Target, ACT domain-containing protein from Azotobacter chroococcum (possibly one domain of it): MRIKILCQNRVGLLRDILDLLLESGVDVVRGEVGGEQGEAIYLACPDLVDQQLQALMPRLKGIGGVSEVEPLPGERRCGDADALPGGFSLDGSLGEIVGRFEKAVLQRLLGEYPSSRLLARRLGVSHTTIANKLRQHGLGRE

Starting design, an antibody Fv with heavy and light chains each numbered in sequence from their first residue: VH: QVQLQQPGSELVRPGASVKLSCKASGYGFGIFLIHWVKQRPGQGLEWIGNIKANKGRTNYNEKFKRKATLTVDTSSNTAYMELSSLTSEDSAVYFCTVIVMEYWGQGTSVTVSS VL: DVVMTQTPLSLPVSLGDQASISCRSSQSLDDEGYPAKVHWYLQKPGQSPKLLIYKVSTRISGVPDRFSGSGSGTDFTLKISRVEAEDLGVYFCSQSDVRSSTFGGGTKLEIK

The two are predicted to dock like this:
């Protein structure tokens, strides 16, 4: 199953959603952020069915910033595939997942925003934060 | 809602084994992690381990690796914990719980009687 | 291997008092500014534990706002601003992840 989460963008929202899902035993194999401010989060949860989603609904809607959670039809069989443009793998620790998400976002945006200053403005964070992230992920202007 | 049903009590002899059940009703287990927790009379809670309902993947507290075996029958929505080589220290209430330990069974009281 | 240590073991109170329960971990549970995976439960006699607080400070639906949680690093606290009779019982803290969980030893909240 794929789920769509409508949300108010905030720091830590994806982390709170993933903490709940992964600790409940819901495997998440792919995710995507939609909307200009990240107000939609799409998660691919291969073995999740409607009844288990309904069981999780009170907790999902209880996460600050979440307004709606909708099931979407699965488009493909669950399997490990390279992430779509804007997607990310959810293997490993939460820190590894967040790191891959950050790297994927920064890699995609570097084509249109080739400097840390431009990226900082686009992503709404400090120039120093972006410079550190680029260096951390090996995406700096070496 | 998820509701977890456990037998109220089990009386067993030392050295025997017992297989405790935890049956999900309503939404069932599906793919959830099912946790098992021990509580001896007048004592705190001890995490025993968990099992992923659809894959059978387990994690055990090292203290219980040689005591407990976790299984799931997905067709009946029933999780099992088998306790082996029972001693008086195994006399306790055993709970099953799901969804980040929010939903709990009522517990099974195991009495090991010499 | 995380050990959770609760204090006090017993907390006698009068109804209407504030209660404060401490939980300390054997190692830092800091996670890059995200709330630690530290949770609080109430267990009444003959009942299963009831989850009250998820991830330090998030109250579970239906839990009264007189319950509040806080903390970071190794030090975590549950506060009850005005104790009611229904709040009596044993409180447990816990720490969790996908692969393991540990509980504190418990704090009995009782009428003095």
């Amino acid at each position: 199953m794929r789920i769509k989460i409508l949300c108010q963008n905030r720091v830590g929202l994806l982390r709170d959603i993933l903490d709940l899902l992964l600790e409940s035993g819901v495997d998440v194999v792919r995710g995507e952020v939609g909307g200009e401010q990240g107000e939609a989060i799409y998660l691919a949860c291969p073995d999740l069915v409607d009844q288990q989603l309904q069981a999780l609904m009170p907790r999902l809607k209880g996460i600050g910033g979440v307004s709606e959670v909708e099931p979407l039809p699965g488009e493909r069989r669950c399997g490990d595939a390279d992430a779509l443009p804007g997607g990310f793998s959810l293997d490993g620790s939460l820190g590894e997942i967040v790191g891959r998400f950050e790297k994927a976002v920064l890699q995609r945006l570097l084509g249109e925003y080739p400097s840390s200053r431009l990226l900082a403005r686009r992503l709404g964070v400090s120039h120093t934060t972006i410079a550190n992230k680029l260096r951390q992920h090996g995406l700096g202007r070496e | 809602q998820v509701q977890l049903q456990q037998p109220g009590s089990e009386l067993v002899r030392p050295g025997a084994s017992v297989k405790l059940s935890c049956k999900a009703s309503g939404y069932g287990f599906g793919i959830f992690l099912i946790h098992w927790v021990k509580q001896r009379p007048g004592q705190g809670l001890e995490w025993i381990g968990n099992i992923k309902a659809n894959k059978g993947r387990t994690n055990y507290n090292e203290k219980f690796k040689r005591k407990a075996t976790l299984t799931v029958d997905t067709s009946s929505n029933t999780a099992y914990m088998e306790l082996s080589s029972l001693t008086s220290e195994d006399s306790a209430v055993y709970f099953c719980t799901v969804i980040v330990m929010e939903y709990w069974g009522q517990g099974t009281s195991v009495t090991v009687s010499s | 291997d995380v050990v959770m240590t609760q204090t006090p073991l017993s907390l006698p109170v009068s109804l209407g008092d504030q209660a404060s329960i401490s939980c300390r971990s054997s190692q830092s549970l800091d996670d890059e500014g995200y709330p630690a995976k530290v949770h609080w439960y109430l267990q009444k006699p003959g009942q299963s534990p009831k989850l009250l607080i998820y991830k330090v400070s998030t109250r579970i639906s239906g839990v009264p706002d007189r319950f509040s949680g806080s903390g970071s690093g190794t030090d975590f606290t549950l506060k009850i601003s005005r104790v009611e009779a229904e709040d009596l019982g044993v409180y447990f803290c816990s720490q969790s992840d996908v692969r393991s969980s540990t509980f504190g030893g418990g704090t009995k909240l009782e009428i003095k």

Every structure and every outcome here, binding included, is computed by a structure prediction model; none of it has been measured in an assay.

## G30L in the heavy chain

Q: Heavy Gly30 sits in CDR-H1 and has no side chain to speak of. What happens when G30L puts a greasy one there?

A: Predicted affinity is lower, so the starting design remains the running best. Heavy Gly30 makes only slight contact with the target's Gln52, and heavy Leu30 finds no lasting partner at all. Its neighbors shift too: heavy Tyr27 gives up a backbone hydrogen bond to Gln52 and its contact with Gln54, and heavy Ile31 leaves Val26. Heavy Val2 gains a contact with Ala55. A likely reason is that the added bulk is greasy but has nothing greasy to meet.

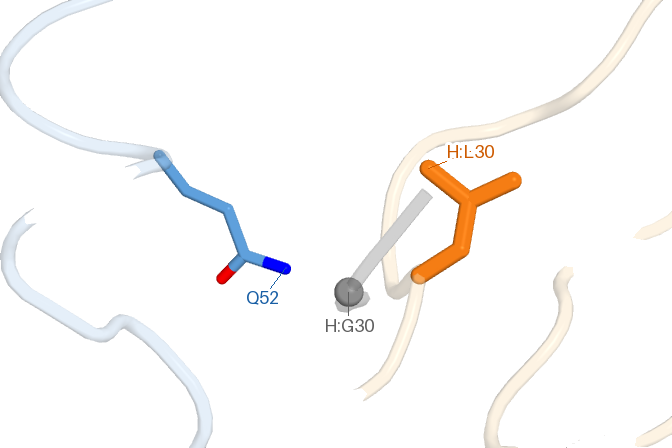
Heavy G30L near the target's Gln52, with the old side chain in gray, the new one in orange and the target in blue. Here and below, any dashes link polar atoms that lie close in one sampled model; the text follows the consensus of the predictions, so the two can differ.

## Y27F and L33Y in the heavy chain

Q: Two CDR-H1 positions change together. Y27F removes a hydroxyl, and L33Y swaps an aliphatic side chain for an aromatic one that carries a hydroxyl. Does the pair help?

A: The pair comes out ahead in the prediction and becomes the running best. Heavy Tyr27 touches the target's Gln51, Gln54 and Ala55 and has a backbone hydrogen bond to Gln52; heavy Phe27 keeps only Ala55. Heavy Gly28 now makes backbone hydrogen bonds to Gln51 and Gln52, and heavy Val2 reaches Ala55. At position 33 the backbone pairing with Ser24 and the contact with Gly25 survive, though the side chain no longer rests on Ser24. Heavy Val100 loses Leu20. Phenylalanine may suit small, nonpolar Ala55, but the two changes arrive together and neither can claim the gain.

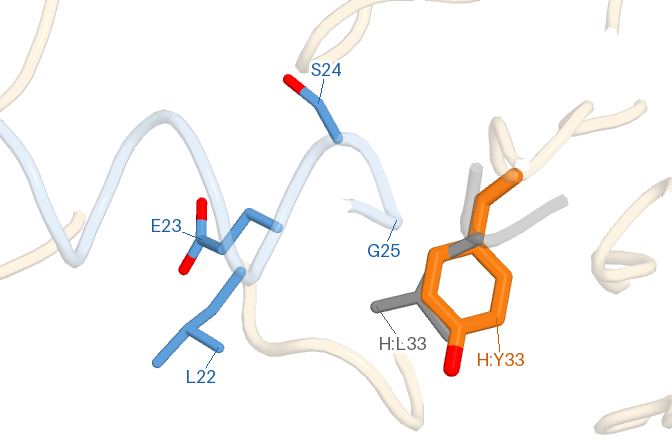
Heavy L33Y beside the target's Leu22, Glu23, Ser24 and Gly25.

## F27Y in the heavy chain, K55L in the light chain

Q: F27Y restores the original tyrosine in CDR-H1, while K55L takes the positive charge off a CDR-L2 residue. How does this variant compare with the running best?

A: It underperforms in silico by a large margin and is not carried forward. Heavy Tyr27 recovers its contacts with the target's Gln51, Gln54 and Ala55 and its backbone hydrogen bond to Gln52, while heavy Gly28 loses its own bond to Gln51. In the light chain, Lys55 forms salt bridges with Asp16 and Asp19; Leu55 merely lies against Asp16. Losing a positive charge that faces two acids is a plausible cause, but the variant does not separate it from the change at heavy 27.

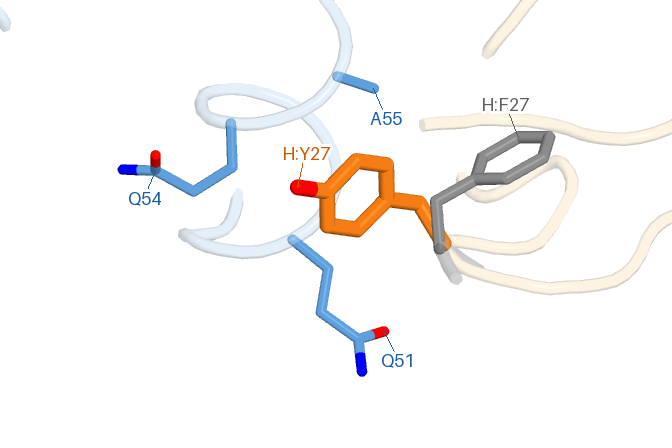
Heavy F27Y with the target's Gln51, Gln54 and Ala55.

## F27N and G30L in the heavy chain

Q: F27N replaces the CDR-H1 aromatic with a small polar side chain, and G30L returns, this time on the newer background. Is the combination useful?

A: It is predicted to be harmful, and the running best stands. Heavy Phe27 rests on the target's Ala55; heavy Asn27 leaves it and instead makes backbone hydrogen bonds to Gln51 and Gln52. Heavy Leu30 again has no steady contact. Heavy Val2 also leaves Ala55, heavy Gly28 loses its bond to Gln51, and heavy Ile31 trades Val26 for Gln52. The loss of nonpolar contact at Ala55 probably matters, though the share of each change is unknown.

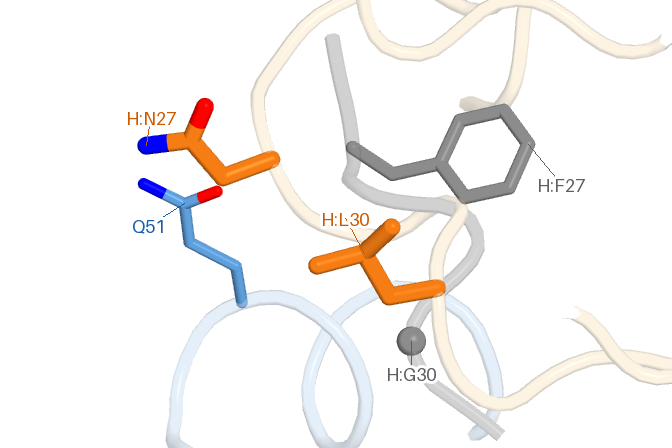
Heavy F27N and G30L near the target's Gln51, with the old binder laid onto the new pose.

## D31W in the light chain

Q: Light Asp31, in CDR-L1, is small and negatively charged. Can the much larger aromatic of D31W do better?

A: The change is computed to be unfavorable, and the running best keeps its aspartate. Light Asp31 forms a salt bridge with the target's Arg15. Light Trp31 still lies against Arg15 and adds contacts with the target's Leu94 and Gly95, but the charge pairing is gone. Light Asp97 also ends up near Glu23, negative beside negative. The wider contact apparently doesn't make up for the lost opposite charge.

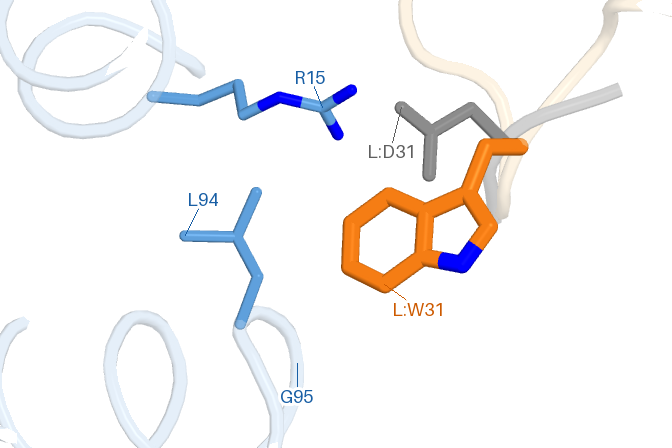
Light D31W with the target's Arg15, Leu94 and Gly95.

## F32I in the heavy chain, K55R in the light chain

Q: F32I trades an aromatic for a smaller aliphatic side chain in CDR-H1, and K55R keeps the positive charge in CDR-L2 but changes its shape. Does this pair hold up?

A: It falls far behind the running best in the prediction. Heavy Phe32 touches the target's Ser24, Gln52, Ala55 and Leu56, whereas heavy Ile32 keeps only Gln52, and heavy Ile99 loses Ala55 as well. Light Lys55 bridges Asp16 and Asp19; light Arg55 retains Asp19 alone and comes close to Arg15, which is also positive. The smaller side chain at heavy 32 and the poorer charge pairing at light 55 could each contribute, and nothing here divides the blame.

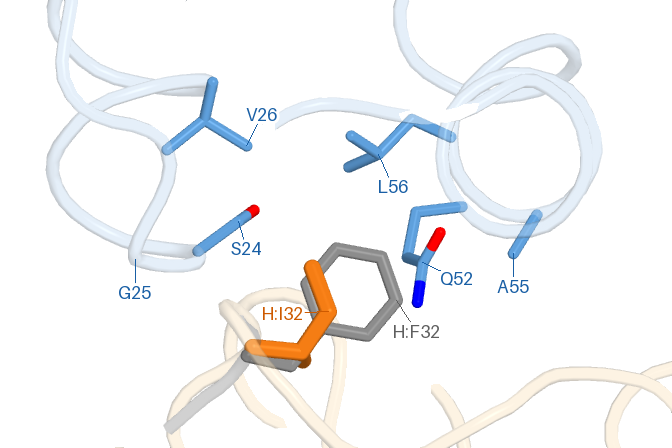
Heavy F32I among the target's Ser24, Gly25, Val26, Gln52, Ala55 and Leu56.

## E102G in the heavy chain

Q: Heavy Glu102 is an acidic residue in CDR-H3. What does E102G, which removes the whole side chain, do?

A: Predicted affinity is lower, and the glutamate stays in the running best. Heavy Glu102 lies along the target's Arg59 and forms a salt bridge with it; heavy Gly102 makes no steady contact. The loop partly compensates, with a backbone hydrogen bond from heavy Val100 to Arg59 and new contacts from heavy Met101 to Ala55 and Leu56. However, heavy Ile99 leaves those same two residues, and heavy Val2 leaves Ala55. The missing negative charge opposite Arg59 is the likeliest reason.

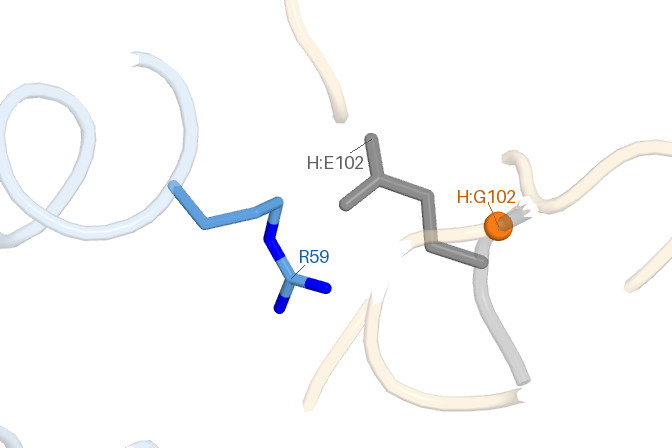
Heavy E102G facing the target's Arg59.

## G28S in the heavy chain

Q: Heavy Gly28 is in CDR-H1. Does a small polar side chain, G28S, make a difference there?

A: This change is predicted to be harmless: it scores level with the running best, which is kept unchanged. Heavy Gly28 makes backbone hydrogen bonds to the target's Gln51 and Gln52, and heavy Ser28 keeps the one to Gln51. The serine side chain adds no steady contact of its own, so a small change in result seems reasonable.

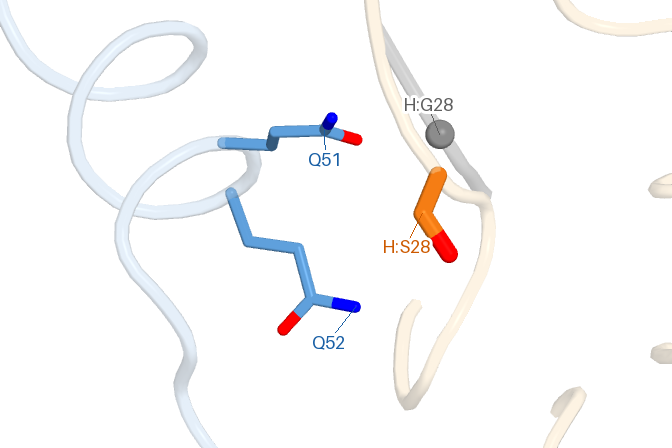
Heavy G28S by the target's Gln51 and Gln52.

## G28L in the heavy chain

Q: The same CDR-H1 position now receives a larger, nonpolar side chain, G28L. Is it tolerated?

A: Yes, in the prediction: the variant neither gains nor loses noticeably, and glycine remains in the running best. Both backbone hydrogen bonds, to the target's Gln51 and Gln52, disappear, and the leucine side chain lies against Gln51 instead. The new contact may offset the lost bonds.

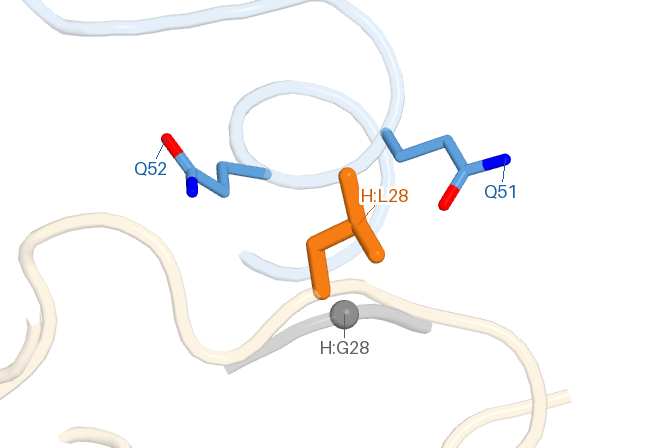
Heavy G28L by the target's Gln51 and Gln52.

## G28F and Y33H in the heavy chain

Q: G28F places an aromatic at position 28, and Y33H exchanges tyrosine for the smaller, more polar histidine. Both lie in CDR-H1. What do they do together?

A: Together they come out behind in the prediction, so neither is kept. Heavy Phe28 swaps the two backbone hydrogen bonds for contact with the target's Gln51, much as leucine does. Heavy His33 keeps the backbone pairing with Ser24, touches Ser24 and Gly25, and adds side-chain hydrogen bonds to the backbone of Glu23 and Gly25. Light Val98 gains Leu22. On contacts alone this looks richer than before, so they do not explain the drop.

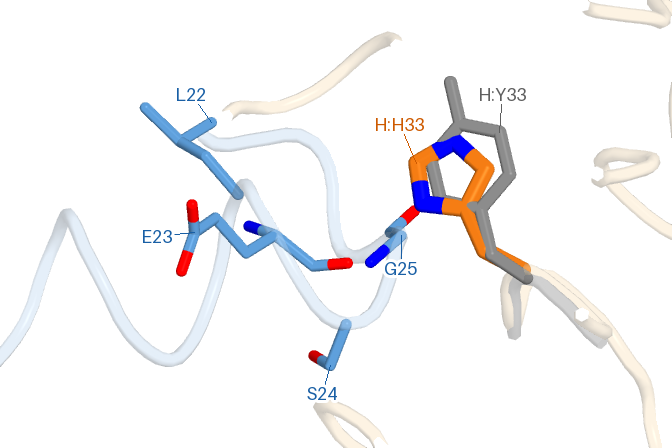
Heavy Y33H with the target's Leu22, Glu23, Ser24 and Gly25.

## Y54E in the light chain

Q: Light Tyr54 is a framework residue next to CDR-L2. What if Y54E replaces its aromatic ring with a negative charge?

A: There is no clear difference from the running best, which retains tyrosine. Light Tyr54 rests on the target's Arg59, while light Glu54 forms a salt bridge with it. Heavy Tyr33 also picks up Ser24. Arginine can pair with an aromatic ring or with an acid, which may be why the two come out even.

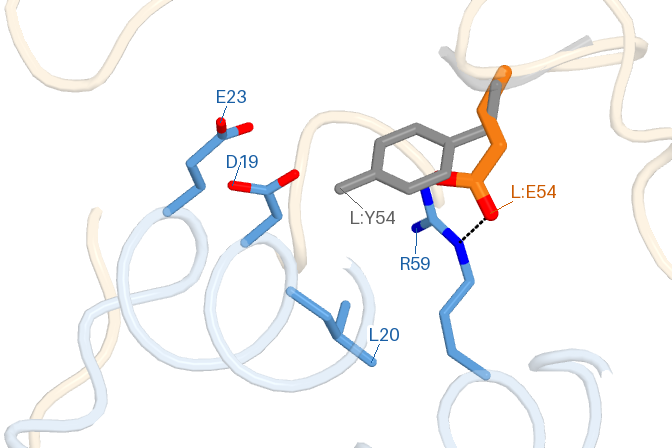
Light Y54E with the target's Asp19, Leu20, Glu23 and Arg59.

## V100A in the heavy chain

Q: Heavy Val100 is in CDR-H3. Does trimming it to alanine with V100A cost anything?

A: On the contrary, the change outperforms in silico, and heavy Ala100 enters the running best. In this background heavy Val100 lies against the target's Glu23. Heavy Ala100 makes only glancing contact with Leu20, Glu23, Ser24 and Arg59, while light Val98 gains Leu22. A smaller nonpolar side chain may simply be a better neighbor for charged Glu23.

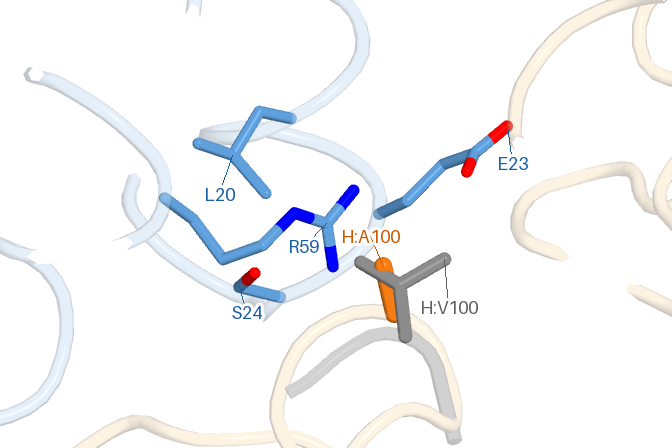
Heavy V100A near the target's Leu20, Glu23, Ser24 and Arg59.

## I31V in the heavy chain

Q: I31V removes a single carbon from a CDR-H1 side chain. Can so small a change register?

A: It does: predicted affinity is higher, and the variant becomes the running best. Heavy Ile31 and heavy Val31 touch the same four target residues, Gly25, Val26, Asp47 and Leu48. The only listed loss is a contact between heavy Lys52 and Gly25. Valine is still nonpolar enough for Val26 and Leu48, but the contacts do not show why it does better.

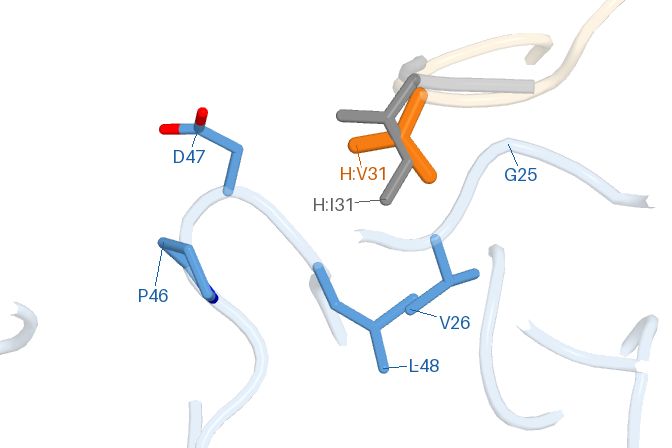
Heavy I31V among the target's Gly25, Val26, Pro46, Asp47 and Leu48.

## F32Y in the heavy chain

Q: F32Y adds one hydroxyl to the CDR-H1 aromatic. Is the extra polar group welcome?

A: The change is computed to be unfavorable, and phenylalanine stays. Heavy Tyr32 keeps every contact of heavy Phe32, with the target's Ser24, Gln52, Ala55 and Leu56, and adds a side-chain hydrogen bond to the backbone of Gln52. Heavy Asn54 gains a hydrogen bond to Asp47 too. Nothing in these contacts accounts for the lower ranking.

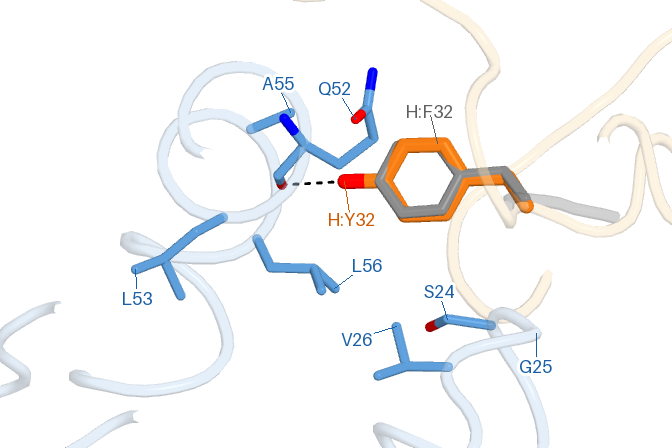
Heavy F32Y with the target's Ser24, Gly25, Val26, Gln52, Leu53, Ala55 and Leu56.

## K37T in the light chain

Q: Light Lys37, in CDR-L1, is long and positively charged. What does the short, neutral side chain of K37T do in its place?

A: It underperforms in silico, and the running best keeps lysine. Light Lys37 forms salt bridges with the target's Asp19 and Glu23, despite having positively charged Arg15 close by. Light Thr37 just grazes Glu23. Escaping Arg15 does not appear to repay the loss of two acidic partners.

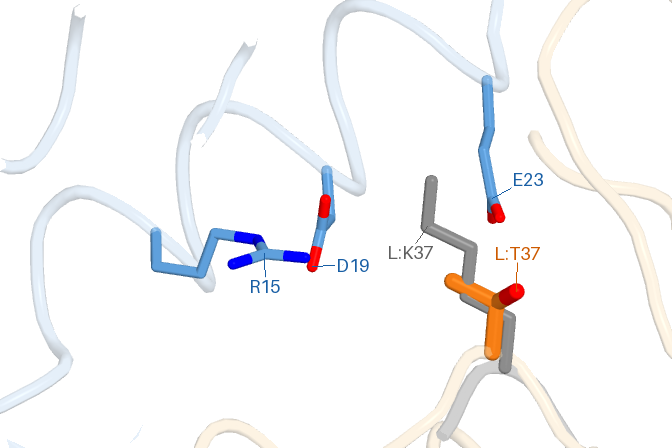
Light K37T with the target's Arg15, Asp19 and Glu23.

## Y33R and N54F in the heavy chain

Q: Y33R brings a positive charge into CDR-H1, and N54F brings an aromatic into CDR-H2. Does the pair improve on the running best?

A: It is predicted to be harmful, so both original residues remain. Heavy Arg33 keeps the backbone pairing with the target's Ser24 and the contact with Gly25, and its side chain hydrogen-bonds to the backbone of Leu22. Heavy Phe54 presses against Asp47, which heavy Asn54 scarcely meets. Elsewhere, heavy Val31 loses Gly25 and Leu48, and heavy Phe32 exchanges Ser24 for Val26. A nonpolar ring beside charged Asp47 is a doubtful match, but the two changes cannot be told apart.

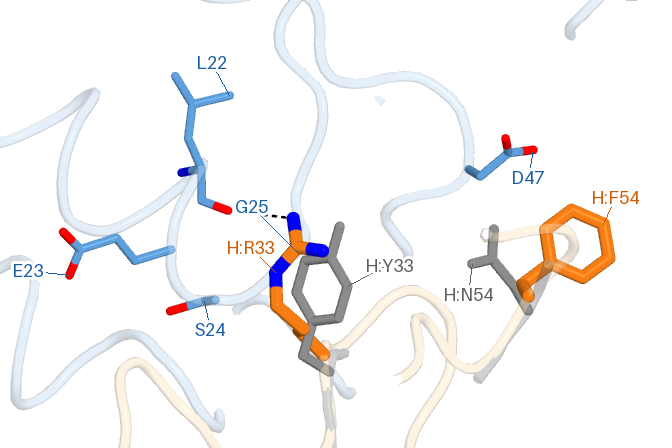
Heavy Y33R and N54F with the target's Leu22, Glu23, Ser24, Gly25 and Asp47.

## The final design

The overall best is the variant reached with I31V. It carries Y27F, I31V, L33Y and V100A, all in the heavy chain, and is predicted to be far better than the starting design: VH: QVQLQQPGSELVRPGASVKLSCKASGFGFGVFYIHWVKQRPGQGLEWIGNIKANKGRTNYNEKFKRKATLTVDTSSNTAYMELSSLTSEDSAVYFCTVIAMEYWGQGTSVTVSS VL: DVVMTQTPLSLPVSLGDQASISCRSSQSLDDEGYPAKVHWYLQKPGQSPKLLIYKVSTRISGVPDRFSGSGSGTDFTLKISRVEAEDLGVYFCSQSDVRSSTFGGGTKLEIK

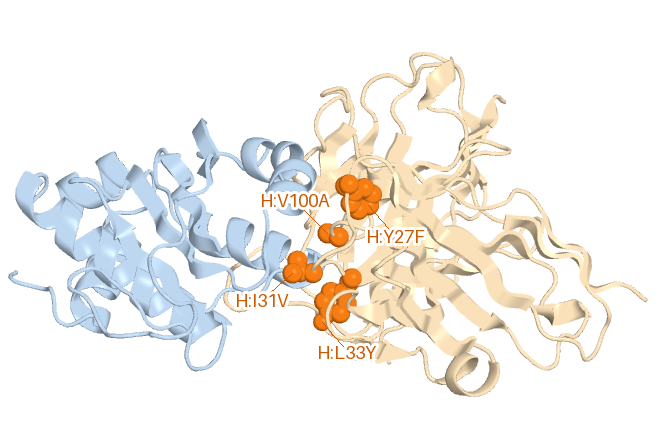
The whole final complex, target in pale blue and binder in pale orange, with the side chains that differ from the start as orange spheres.

## What this target wants from a binder

The predictions favor a nonpolar heavy chain surface against the target's Val26, Leu48, Ala55 and Leu56. Heavy 32 calls for phenylalanine: tyrosine alone falls behind, and isoleucine does so in a pair. Heavy 31 does best with valine, and heavy 100 with alanine. Phenylalanine at heavy 27 and tyrosine at heavy 33 look favorable, but neither has been tested alone. Heavy 30 should stay glycine, since leucine ranks lower both alone and in company. Heavy 28 is forgiving, with serine and leucine each level with glycine.

Around this surface, charge needs to meet its opposite. The predictions favor an acid at heavy 102 for Arg59, an acid at light 31 for Arg15, and lysine at light 37 for Asp19 and Glu23. Lysine at light 55, facing Asp16 and Asp19, also seems worth keeping, although both of its replacements were tried alongside another change. At light 54, tyrosine and glutamate suit Arg59 about equally.

What to avoid is removing a charge that already has its partner, or adding bulk where it finds no contact. Extra contacts are no guarantee either: histidine at heavy 33 (paired with G28F) and tyrosine at heavy 32 both gain hydrogen bonds and still rank lower. Heavy Lys52, which bridges Asp27, and heavy Ile99, which rests on Ala55 and Leu56, also belong to the final interface, but no change was tried at either, so their importance is only inferred.